Substitutions in an antibody Fv against an archease domain protein

Target, an archease domain-containing protein from Candidatus Lokiarchaeota: MEKNNLFSGYEFLNHPADVWVHAWGKTFEEAIENCVYSLMETMFEGSIIESKITRDIVIEEETKGSLLVAFLSEFLYIFDTDYLIFNHVKIDPIITNSAGKIELHAKCQGEVFDQLKHIPDIEVKAITYSYLEINEEKNRTEIKIVYDI

Starting Fv, heavy and light variable domains: VH: EVQLLESGGGVVQPGGSLRLSCAASGFSFIISAMNWVRQAPGRGLEWVSAIKAISGTTYYADSVKGRFTISRDNSKNTLYLQMNSLRAEDTAVYYCAKFAGYYFANSLPSNRDYWGQGTLVTVSS VL: DIVMTQSPLSLPVTPGEPASISCRSSQSLVYSGGYNILDWYLQKPGQSPQLLIYLASNRFSGVPDRFSGSGSGTDFTLKISRVEAEDVGVYYCMQNLEYPYTFGQGTRLEIK

Computed backbone of the complex, before any changes:
């Protein structure tokens, strides 16, 4: 899958040098989840990732754009530090906390990277703000984002 | 709109060489492993070669090892197949293809599968 | 190399009748998590191959629900519940579990 149904999915757009993603969902949270799946596909295309462990991620930022970039960047950091890779992400409804910041809580499932099972081909260097679009409508959110490689 | 456009086919004598090209558009070529698949006239499909996106790791069917070289130019979104020491049994339509990759985020693997129209290679004296 | 064997190689069918195509692999195609890395393709006359079924049992986008795939391990089946004229062509199973990727010999489906 790419589950390119009307309600949820992601696709890769043509870009000469970097990875350009269009992701969508019924909510902002669902669109972000699809961004995570596109990131894992970018990094580990051709690999099957199993649900053996769970990791919680909490991110707080001042804007939806910075929240998205920080959250996706966390997956790069976790791979570099703990060698964890993920096949499932569930984001709780995003809230504004008492400090006035936007707070994201996610439960992620996956496993430890294993070089005999998982074959990374593409190193994602950074999640970027270049051409970042977040378009929210009543029952649909669309995200366009670039991963630097 | 996704396109894979093969070119470079033609008629060549045994022992000769040809270079096939495949121009890709409408999808992210730079993250896609790419394949060549051939089909001799009236025959079935035979996978020929593959190349990984960034690493450039290459794989070949035994029937072409040592004679064919797959390569890619990510800056031009182009896949190549250099075919040397051609034999009559290499006569086929050659397809450029991206197979569906598999990633199971929620049991929903990637299913982006694209094929070109093919280019005919004829090896005859 | 994983050898893929299809049967039958020729399948004449009366329109409206079911059709069944078998594919057997020389090695298990089961990957981590229980997934079977087996795809089915249709090549209609004069066309490039098109994906019908991936991971043994999942219909590709736009494929009618009269097509279904089943099986696991080394034995796989593609079924067409009611054959239509547009289903004419050659059907291939393919494994892309490990290199070299390999296709079955093809099953030519024809309307009799």
């Amino acid at each position: 899958m790419e589950k390119n149904n009307l309600f949820s999915g992601y696709e890769f757009l043509n870009h000469p040098a970097d990875v350009w993603v269009h992701a969508w969902g019924k909510t902002f949270e669902e669109a972000i989840e699809n961004c995570v799946y596109s990131l894992m596909e970018t990094m580990f295309e051709g690999s099957i990732i199993e649900s053996k462990i769970t990791r919680d991620i909490v991110i707080e930022e001042e804007t939806k754009g910075s929240l998205l970039v920080a959250f996706l960047s966390e997956f790069l950091y976790i791979f570099d530090t703990d060698y964890l890779i993920f096949n499932h992400v569930k984001i709780d409804p995003i809230i504004t906390n008492s400090a006035g910041k936007i707070e994201l809580h996610a439960k992620c499932q996956g496993e430890v990277f294993d070089q005999l099972k998982h074959i990374p081909d593409i190193e994602v260097k950074a999640i970027t703000y270049s051409y970042l679009e977040i378009n929210e409508e009543k029952n649909r959110t669309e995200i366009k984002i670039v991963y630097d490689i | 709109e996704v396109q894979l456009l093969e070119s470079g086919g033609g008629v060549v004598q045994p022992g000769g060489s040809l270079r096939l090209s495949c121009a890709a558009s409408g999808f992210s070529f730079i993250i896609s492993a790419m394949n060549w698949v051939r089909q001799a006239p009236g025959r079935g499909l035979e996978w020929v070669s593959a190349i990984k996106a960034i690493s450039g790791t290459t794989y070949y069917a035994d029937s072409v090892k040592g004679r064919f070289t797959i390569s890619r130019d990510n800056s031009k979104n182009t896949l190549y197949l250099q075919m040397n020491s051609l034999r009559a049994e290499d006569t086929a339509v050659y397809y450029c293809a991206k197979f569906a990759g598999y990633y199971f985020a929620n049991s929903l693997p990637s299913n982006r599968d694209y094929w070109g129209q093919g280019t005919l290679v004829t090896v005859s004296s | 190399d994983i050898v893929m064997t299809q049967s039958p190689l020729s399948l004449p069918v009366t329109p409206g009748e079911p059709a069944s195509i078998s594919c057997r692999s020389s090695q298990s195609l089961v990957y981590s998590g229980g997934y079977n890395i087996l795809d089915w393709y249709l090549q209609k006359p004069g066309q490039s191959p098109q994906l019908l079924i991936y991971l043994a049992s999942n219909r590709f986008s736009g494929v009618p629900d009269r097509f279904s795939g089943s099986g696991s391990g080394t034995d796989f089946t593609l079924k067409i519940s009611r054959v239509e004229a547009e289903d004419v062509g050659v059907y291939y199973c393919m494994q892309n579990l490990e290199y070299p990727y390999t296709f079955g010999q093809g099953t030519r489906l024809e309307i009799k």

Numbering is sequential along each chain. Binder residues are labelled heavy or light, and unlabelled residues are the target's. Every structure and binding outcome here is computed, not measured.

At the outset, heavy CDR-H3 lies against the helical residues Y37, M40 and E41 and the strand residues F86 and N87. CDR-H1 covers F12, A17 and V19, CDR-H2 meets the loop carrying D121 and I122, and light CDR-L1 reaches I48, E50 and K117. Each step modifies the working design, the best one so far.

Step 1. The heavy Y102L+Y103W substitutions are predicted to reduce affinity for the target. In CDR-H3, heavy Y102 has a backbone hydrogen bond with S47, while heavy Y103 packs against Y37, M40, E41, I49, F86 and N87 and hydrogen-bonds to the F86 backbone. The variant has no reliable pose. Tryptophan may fit this niche poorly, but the two effects cannot be separated.

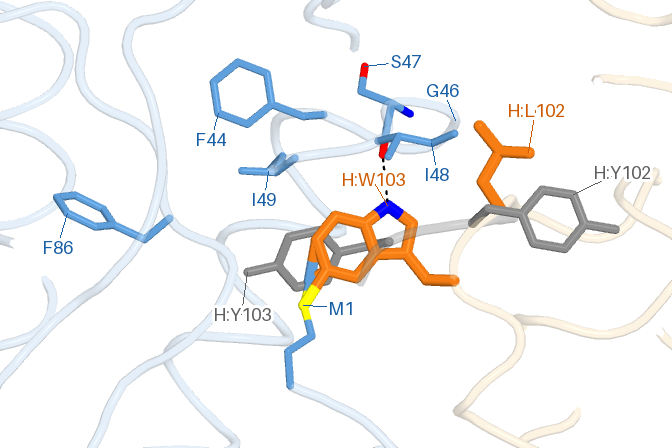
Heavy Y102L+Y103W near S47, I49 and F86, with old side chains gray, new ones orange and target residues blue. Each close-up shows one of several predicted models, with close polar atoms joined by dashes; the text goes by what most predictions agree on, which may be fewer bonds.

Step 2. For the heavy L108F+R112I variant, predicted binding deteriorates. Further along CDR-H3, heavy L108 rests on M1 and K3, and heavy R112 lies against F12 and forms a salt bridge with E41. No dependable pose emerges. Isoleucine cannot pair with glutamate, which may be part of the cost.

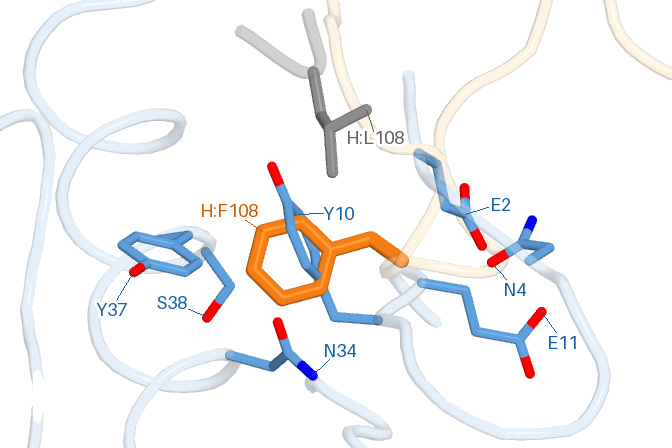
Heavy L108F, overlaid on the earlier pose, near Y10, N34 and Y37.

Step 3. Predicted affinity after light Y31I: reduced. This CDR-L1 tyrosine packs against I48 and hydrogen-bonds to the K117 backbone, whereas the variant cannot be placed with confidence. Isoleucine stays hydrophobic but lacks the ring and hydroxyl, suggesting that greasiness alone is insufficient here.

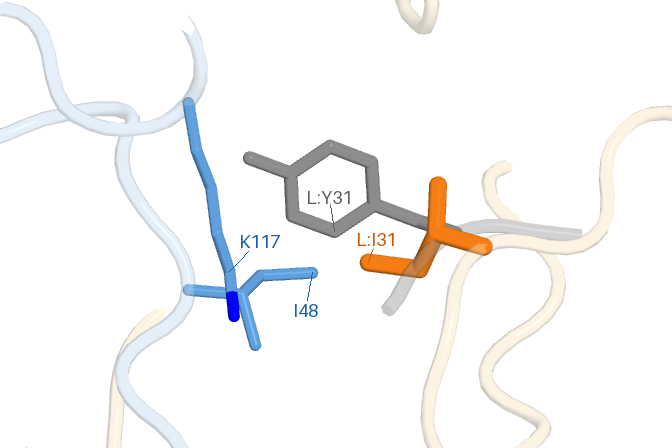
Light Y31I, overlaid on the earlier pose, with I48 and K117.

Step 4. Affinity annotation (heavy L108W+R112A): a predicted decline from the working design. The residues contacting M1, K3, F12 and E41 are replaced again, and the pose is again uncertain. As in step 2, a bulky aromatic arrives while the salt bridge goes, so either could be responsible. The starting Fv remains the working design.

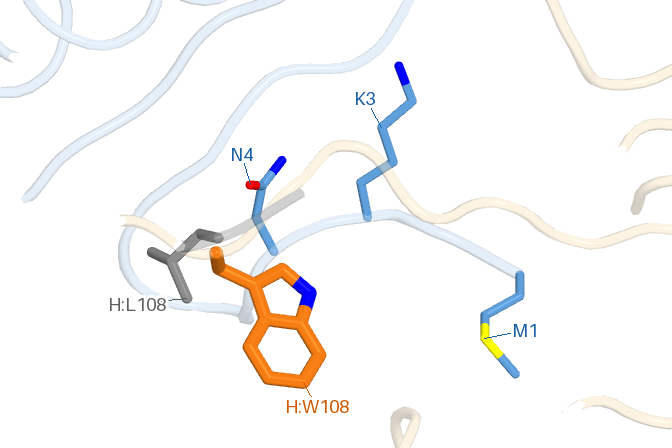
Heavy L108W beside M1, K3 and N4.

Step 5. With heavy Y102H+A105P introduced, predicted affinity rises, and both are carried forward. Histidine exchanges the S47 backbone bond for packing and a hydrogen bond at G46. Proline, which has no amide hydrogen, gives up alanine's backbone bond with N87 and its packing on Y37 and N87, and only grazes K3.

The pose shifts. Heavy F104 gains M40, and heavy N106 forms backbone hydrogen bonds with N5 and Y10, while heavy S28, heavy I30 and heavy N77 lose contacts with F12, I149 and N14, respectively. The benefit plausibly comes from a reseated CDR-H3, though neither substitution is isolated.

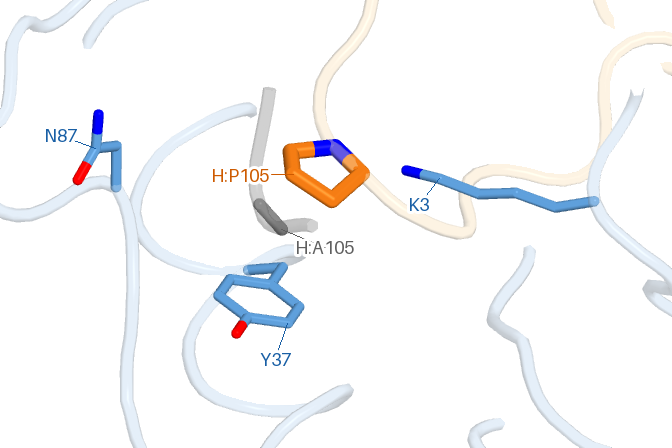
Heavy A105P with K3, Y37 and N87, the old binder overlaid on the new pose.

Step 6. The heavy F27Y+F104S substitutions are predicted to reduce affinity sharply. Heavy F27 in CDR-H1 only brushes N14, but heavy F104 now packs against Y10, M40 and E41. The variant has no credible pose. Replacing that well-engaged ring with a small polar group is the likelier cause.

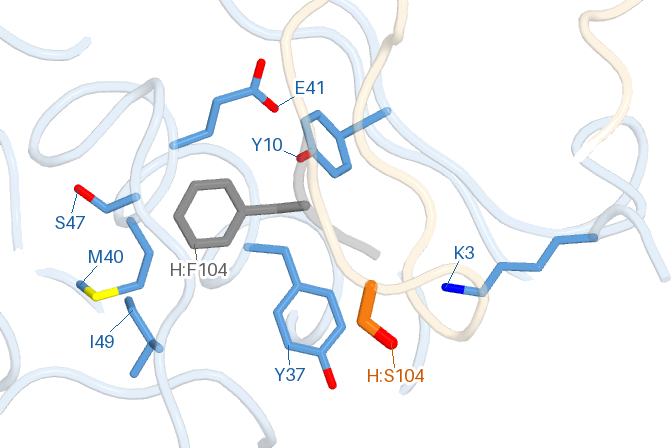
Heavy F104S, overlaid on the earlier pose, near Y10, M40 and E41.

Step 7. For the heavy K52R variant, modelled binding deteriorates. The CDR-H2 lysine packs against D121. Arginine keeps that contact and adds a salt bridge to D121, packing on I119 and a hydrogen bond to the E45 backbone, but heavy S55 loses a hydrogen bond to D121. The larger guanidinium may disturb the arrangement around this aspartate, outweighing its own gains.

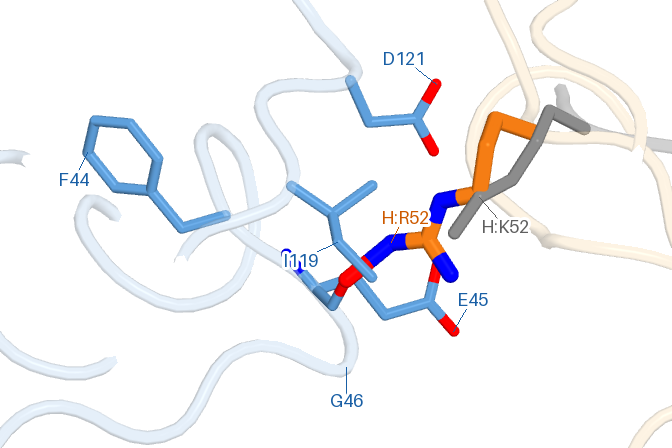
Heavy K52R among E45, I119 and D121.

Step 8. Predicted affinity after light S32D: essentially unchanged. The CDR-L1 serine touches and hydrogen-bonds to E50. Aspartate still touches E50 but bonds to the S51 backbone instead. One polar contact appears to compensate for the other, and the working design keeps serine.

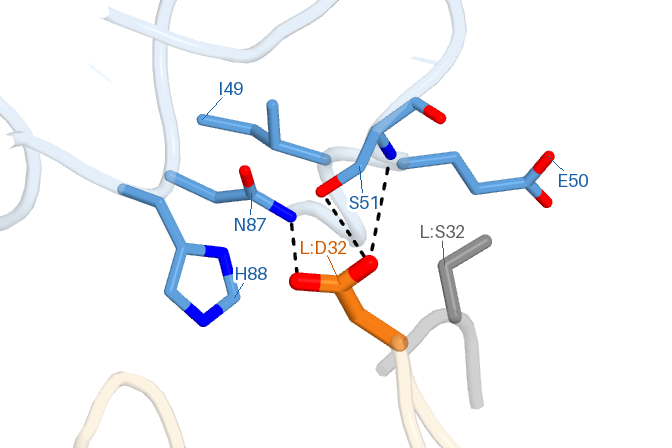
Light S32D near E50 and S51, the old binder overlaid on the new pose.

Step 9. Affinity annotation (heavy G26T+S28K): a steep predicted decline from the working design. Both small CDR-H1 residues skim the target, heavy G26 at N14 and heavy S28 along L13, N14 and H15. With the larger pair, no trustworthy pose is found. Such light contact may conceal a lack of room or a need for a particular loop shape.

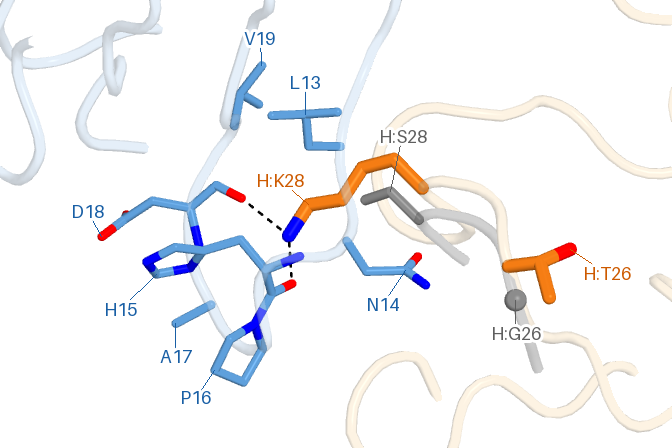
Heavy G26T+S28K beside the target stretch from L13 to V19.

Step 10. With heavy Y103F introduced, computed affinity rises, and phenylalanine is retained. In the shifted pose, the tyrosine has lost its original niche and only grazes E41, whereas phenylalanine packs against that residue. Removing the hydroxyl probably lets the ring settle closer without burying an unpaired polar group.

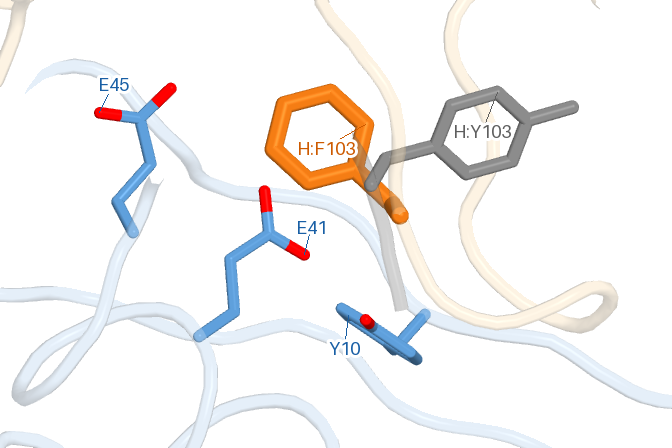
Heavy Y103F with Y10, E41 and E45.

Step 11. The heavy H102R+F104P substitutions are predicted to reduce affinity greatly. Heavy H102 rests on G46, and heavy F104 now lies against Y37, M40 and N87. The variant yields no convincing pose. Proline removes the ring and constrains the backbone, echoing the loss of this phenylalanine in step 6, although arginine may contribute.

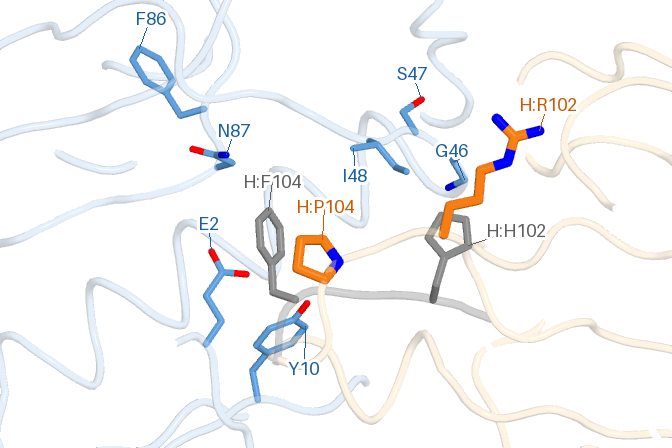
Heavy H102R+F104P near G46, S47 and N87.

Step 12. For the heavy S55D+F103L variant, predicted binding deteriorates severely. Heavy S55 makes backbone and side-chain hydrogen bonds to D121, and heavy F103 packs against E41. Neither replacement holds a stable contact. The pose shifts, and heavy K52 and heavy A53 also lose contacts with D121, which new ones at I149, G46 and E41 do not offset. Repulsion between the two aspartates is a plausible cause, alongside the missing ring.

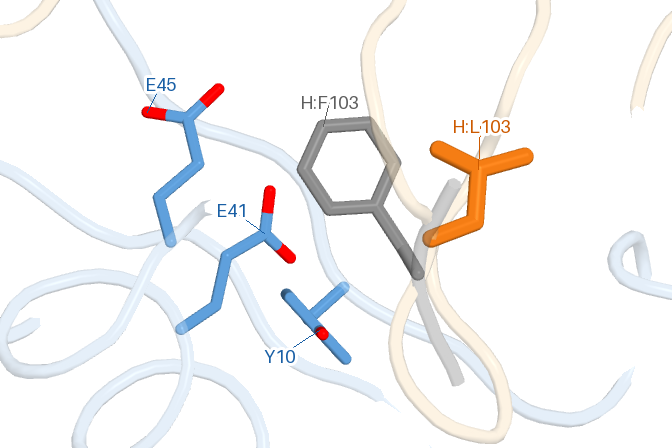
Heavy F103L with Y10, E41 and E45.

Step 13. Predicted affinity after heavy I31V: reduced. The CDR-H1 isoleucine packs against F12 and I122, and valine touches both plus V19. The contacts alone do not explain the decline, though one carbon fewer may fill this hydrophobic patch less snugly.

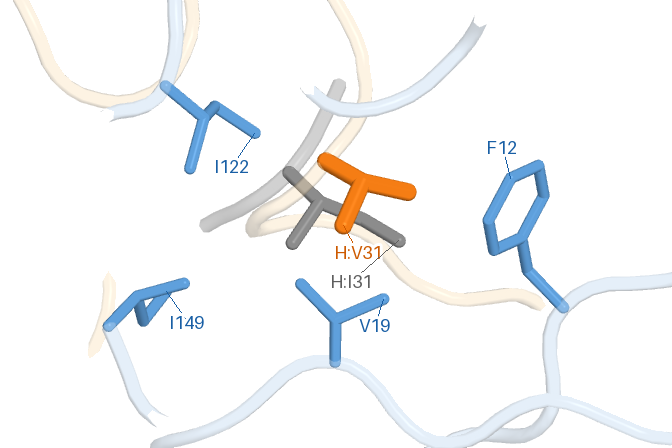
Heavy I31V among F12, V19 and I122.

Step 14. Affinity annotation (heavy A53G): a predicted decline from the working design. Alanine's backbone hydrogen-bonds to D121, while glycine scarcely reaches it. As the pose shifts, heavy K54's eventual position is not yet at issue: heavy I54 loses its own backbone bond to D121. Contacts at E45 and A17 also go, while others appear at F12, I149 and E41. Glycine's flexibility probably loosens the CDR-H2 turn.

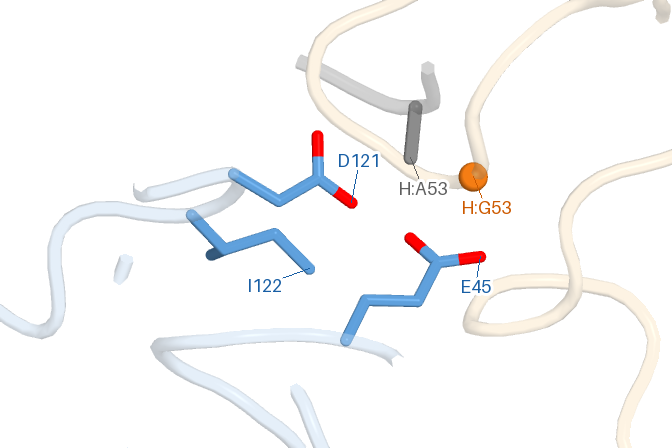
Heavy A53G near E45, D121 and I122.

Step 15. With heavy S28L introduced, predicted affinity falls steeply. The serine lightly touches L13, N14 and H15, and the leucine variant has no reliable pose. This single substitution supports the reading of step 9: a large side chain, charged or hydrophobic, seems to fit poorly here.

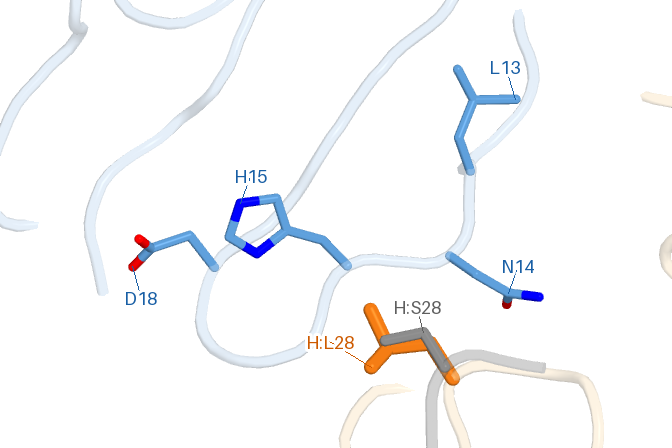
Heavy S28L beside L13, N14 and H15.

Step 16. The heavy I30L+I54K substitutions are predicted to enhance affinity, and both are carried forward. Leucine preserves the CDR-H1 contact with A17, and lysine preserves the CDR-H2 backbone bond to D121 and packing on I122. Heavy K52 gains I119. Added positive charge may suit the acidic surroundings of D18 and D121, but no new salt bridge appears and the credit cannot be divided.

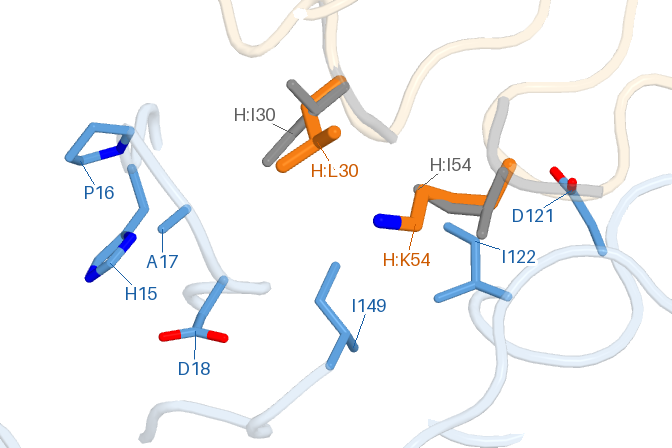
Heavy I30L+I54K near A17, D18, D121 and I122.

Step 17. For heavy G26N + light G33E, modelled binding deteriorates. Asparagine brushes N14 just as glycine does, and light position 33 in CDR-L1 has no lasting target contact in either form. Heavy S28 loses a backbone bond to N14, and heavy K52 loses I119. Replacing the glycines may alter loop shape, so the working design keeps both.

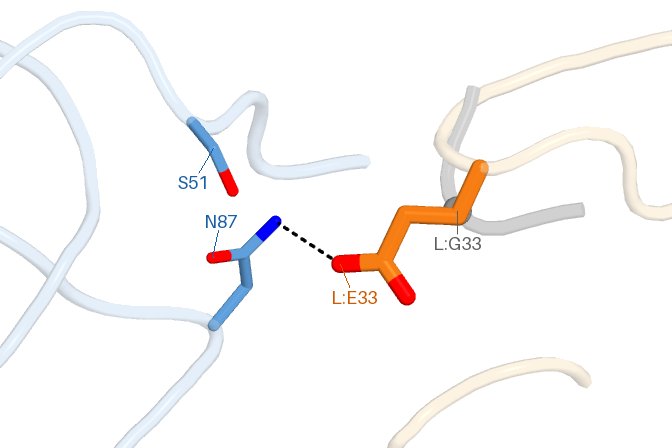
Light G33E near S51 and N87.

The best design overall is that of step 16, carrying heavy I30L+I54K+Y102H+Y103F+A105P. Its predicted binding is far better than the starting design's, and its modelled interface is moderately confident.

Final Fv: VH: EVQLLESGGGVVQPGGSLRLSCAASGFSFLISAMNWVRQAPGRGLEWVSAIKAKSGTTYYADSVKGRFTISRDNSKNTLYLQMNSLRAEDTAVYYCAKFAGHFFPNSLPSNRDYWGQGTLVTVSS VL: DIVMTQSPLSLPVTPGEPASISCRSSQSLVYSGGYNILDWYLQKPGQSPQLLIYLASNRFSGVPDRFSGSGSGTDFTLKISRVEAEDVGVYYCMQNLEYPYTFGQGTRLEIK

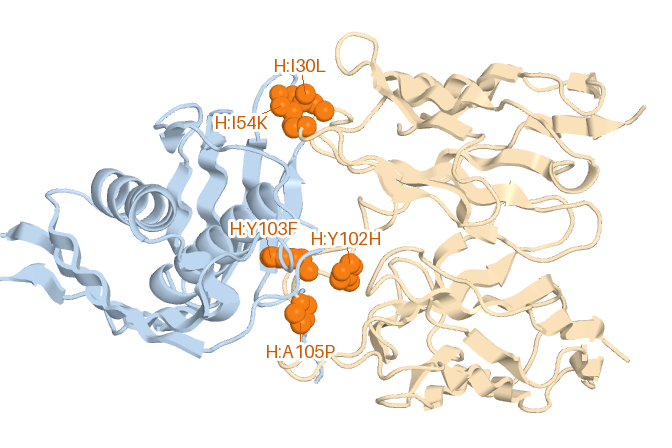
The whole final complex, with the target pale blue, the binder pale orange and side chains that differ from the start as orange spheres.

For this target, the predictions favor two aromatic rings in CDR-H3: heavy F103 against E41, F44, E45, S47 and I49, and heavy F104 against Y10, Y37, M40 and N87. In the pose reached with heavy H102 and heavy P105, heavy N106 and heavy L108 pair their backbones with Y10, while heavy R112 supplies a positive charge for E41.

Around D121, they favor backbone hydrogen bonds from heavy positions 53 to 55, with alanine over glycine at heavy 53 and a small hydrogen-bonding serine at heavy 55. Lysine is preferred to arginine at heavy 52, where it pairs with E45. Heavy I31 suits the hydrophobic F12 and I122 patch, and light Y31 offers a ring and a hydrogen bond to the loop at I48 and I49.

The predictions disfavor bulk at heavy 28 and trimming heavy I31 or heavy A53. On the weaker evidence of paired substitutions, they also argue against removing either CDR-H3 phenylalanine or heavy R112, replacing heavy G26, or placing an acid next to D121.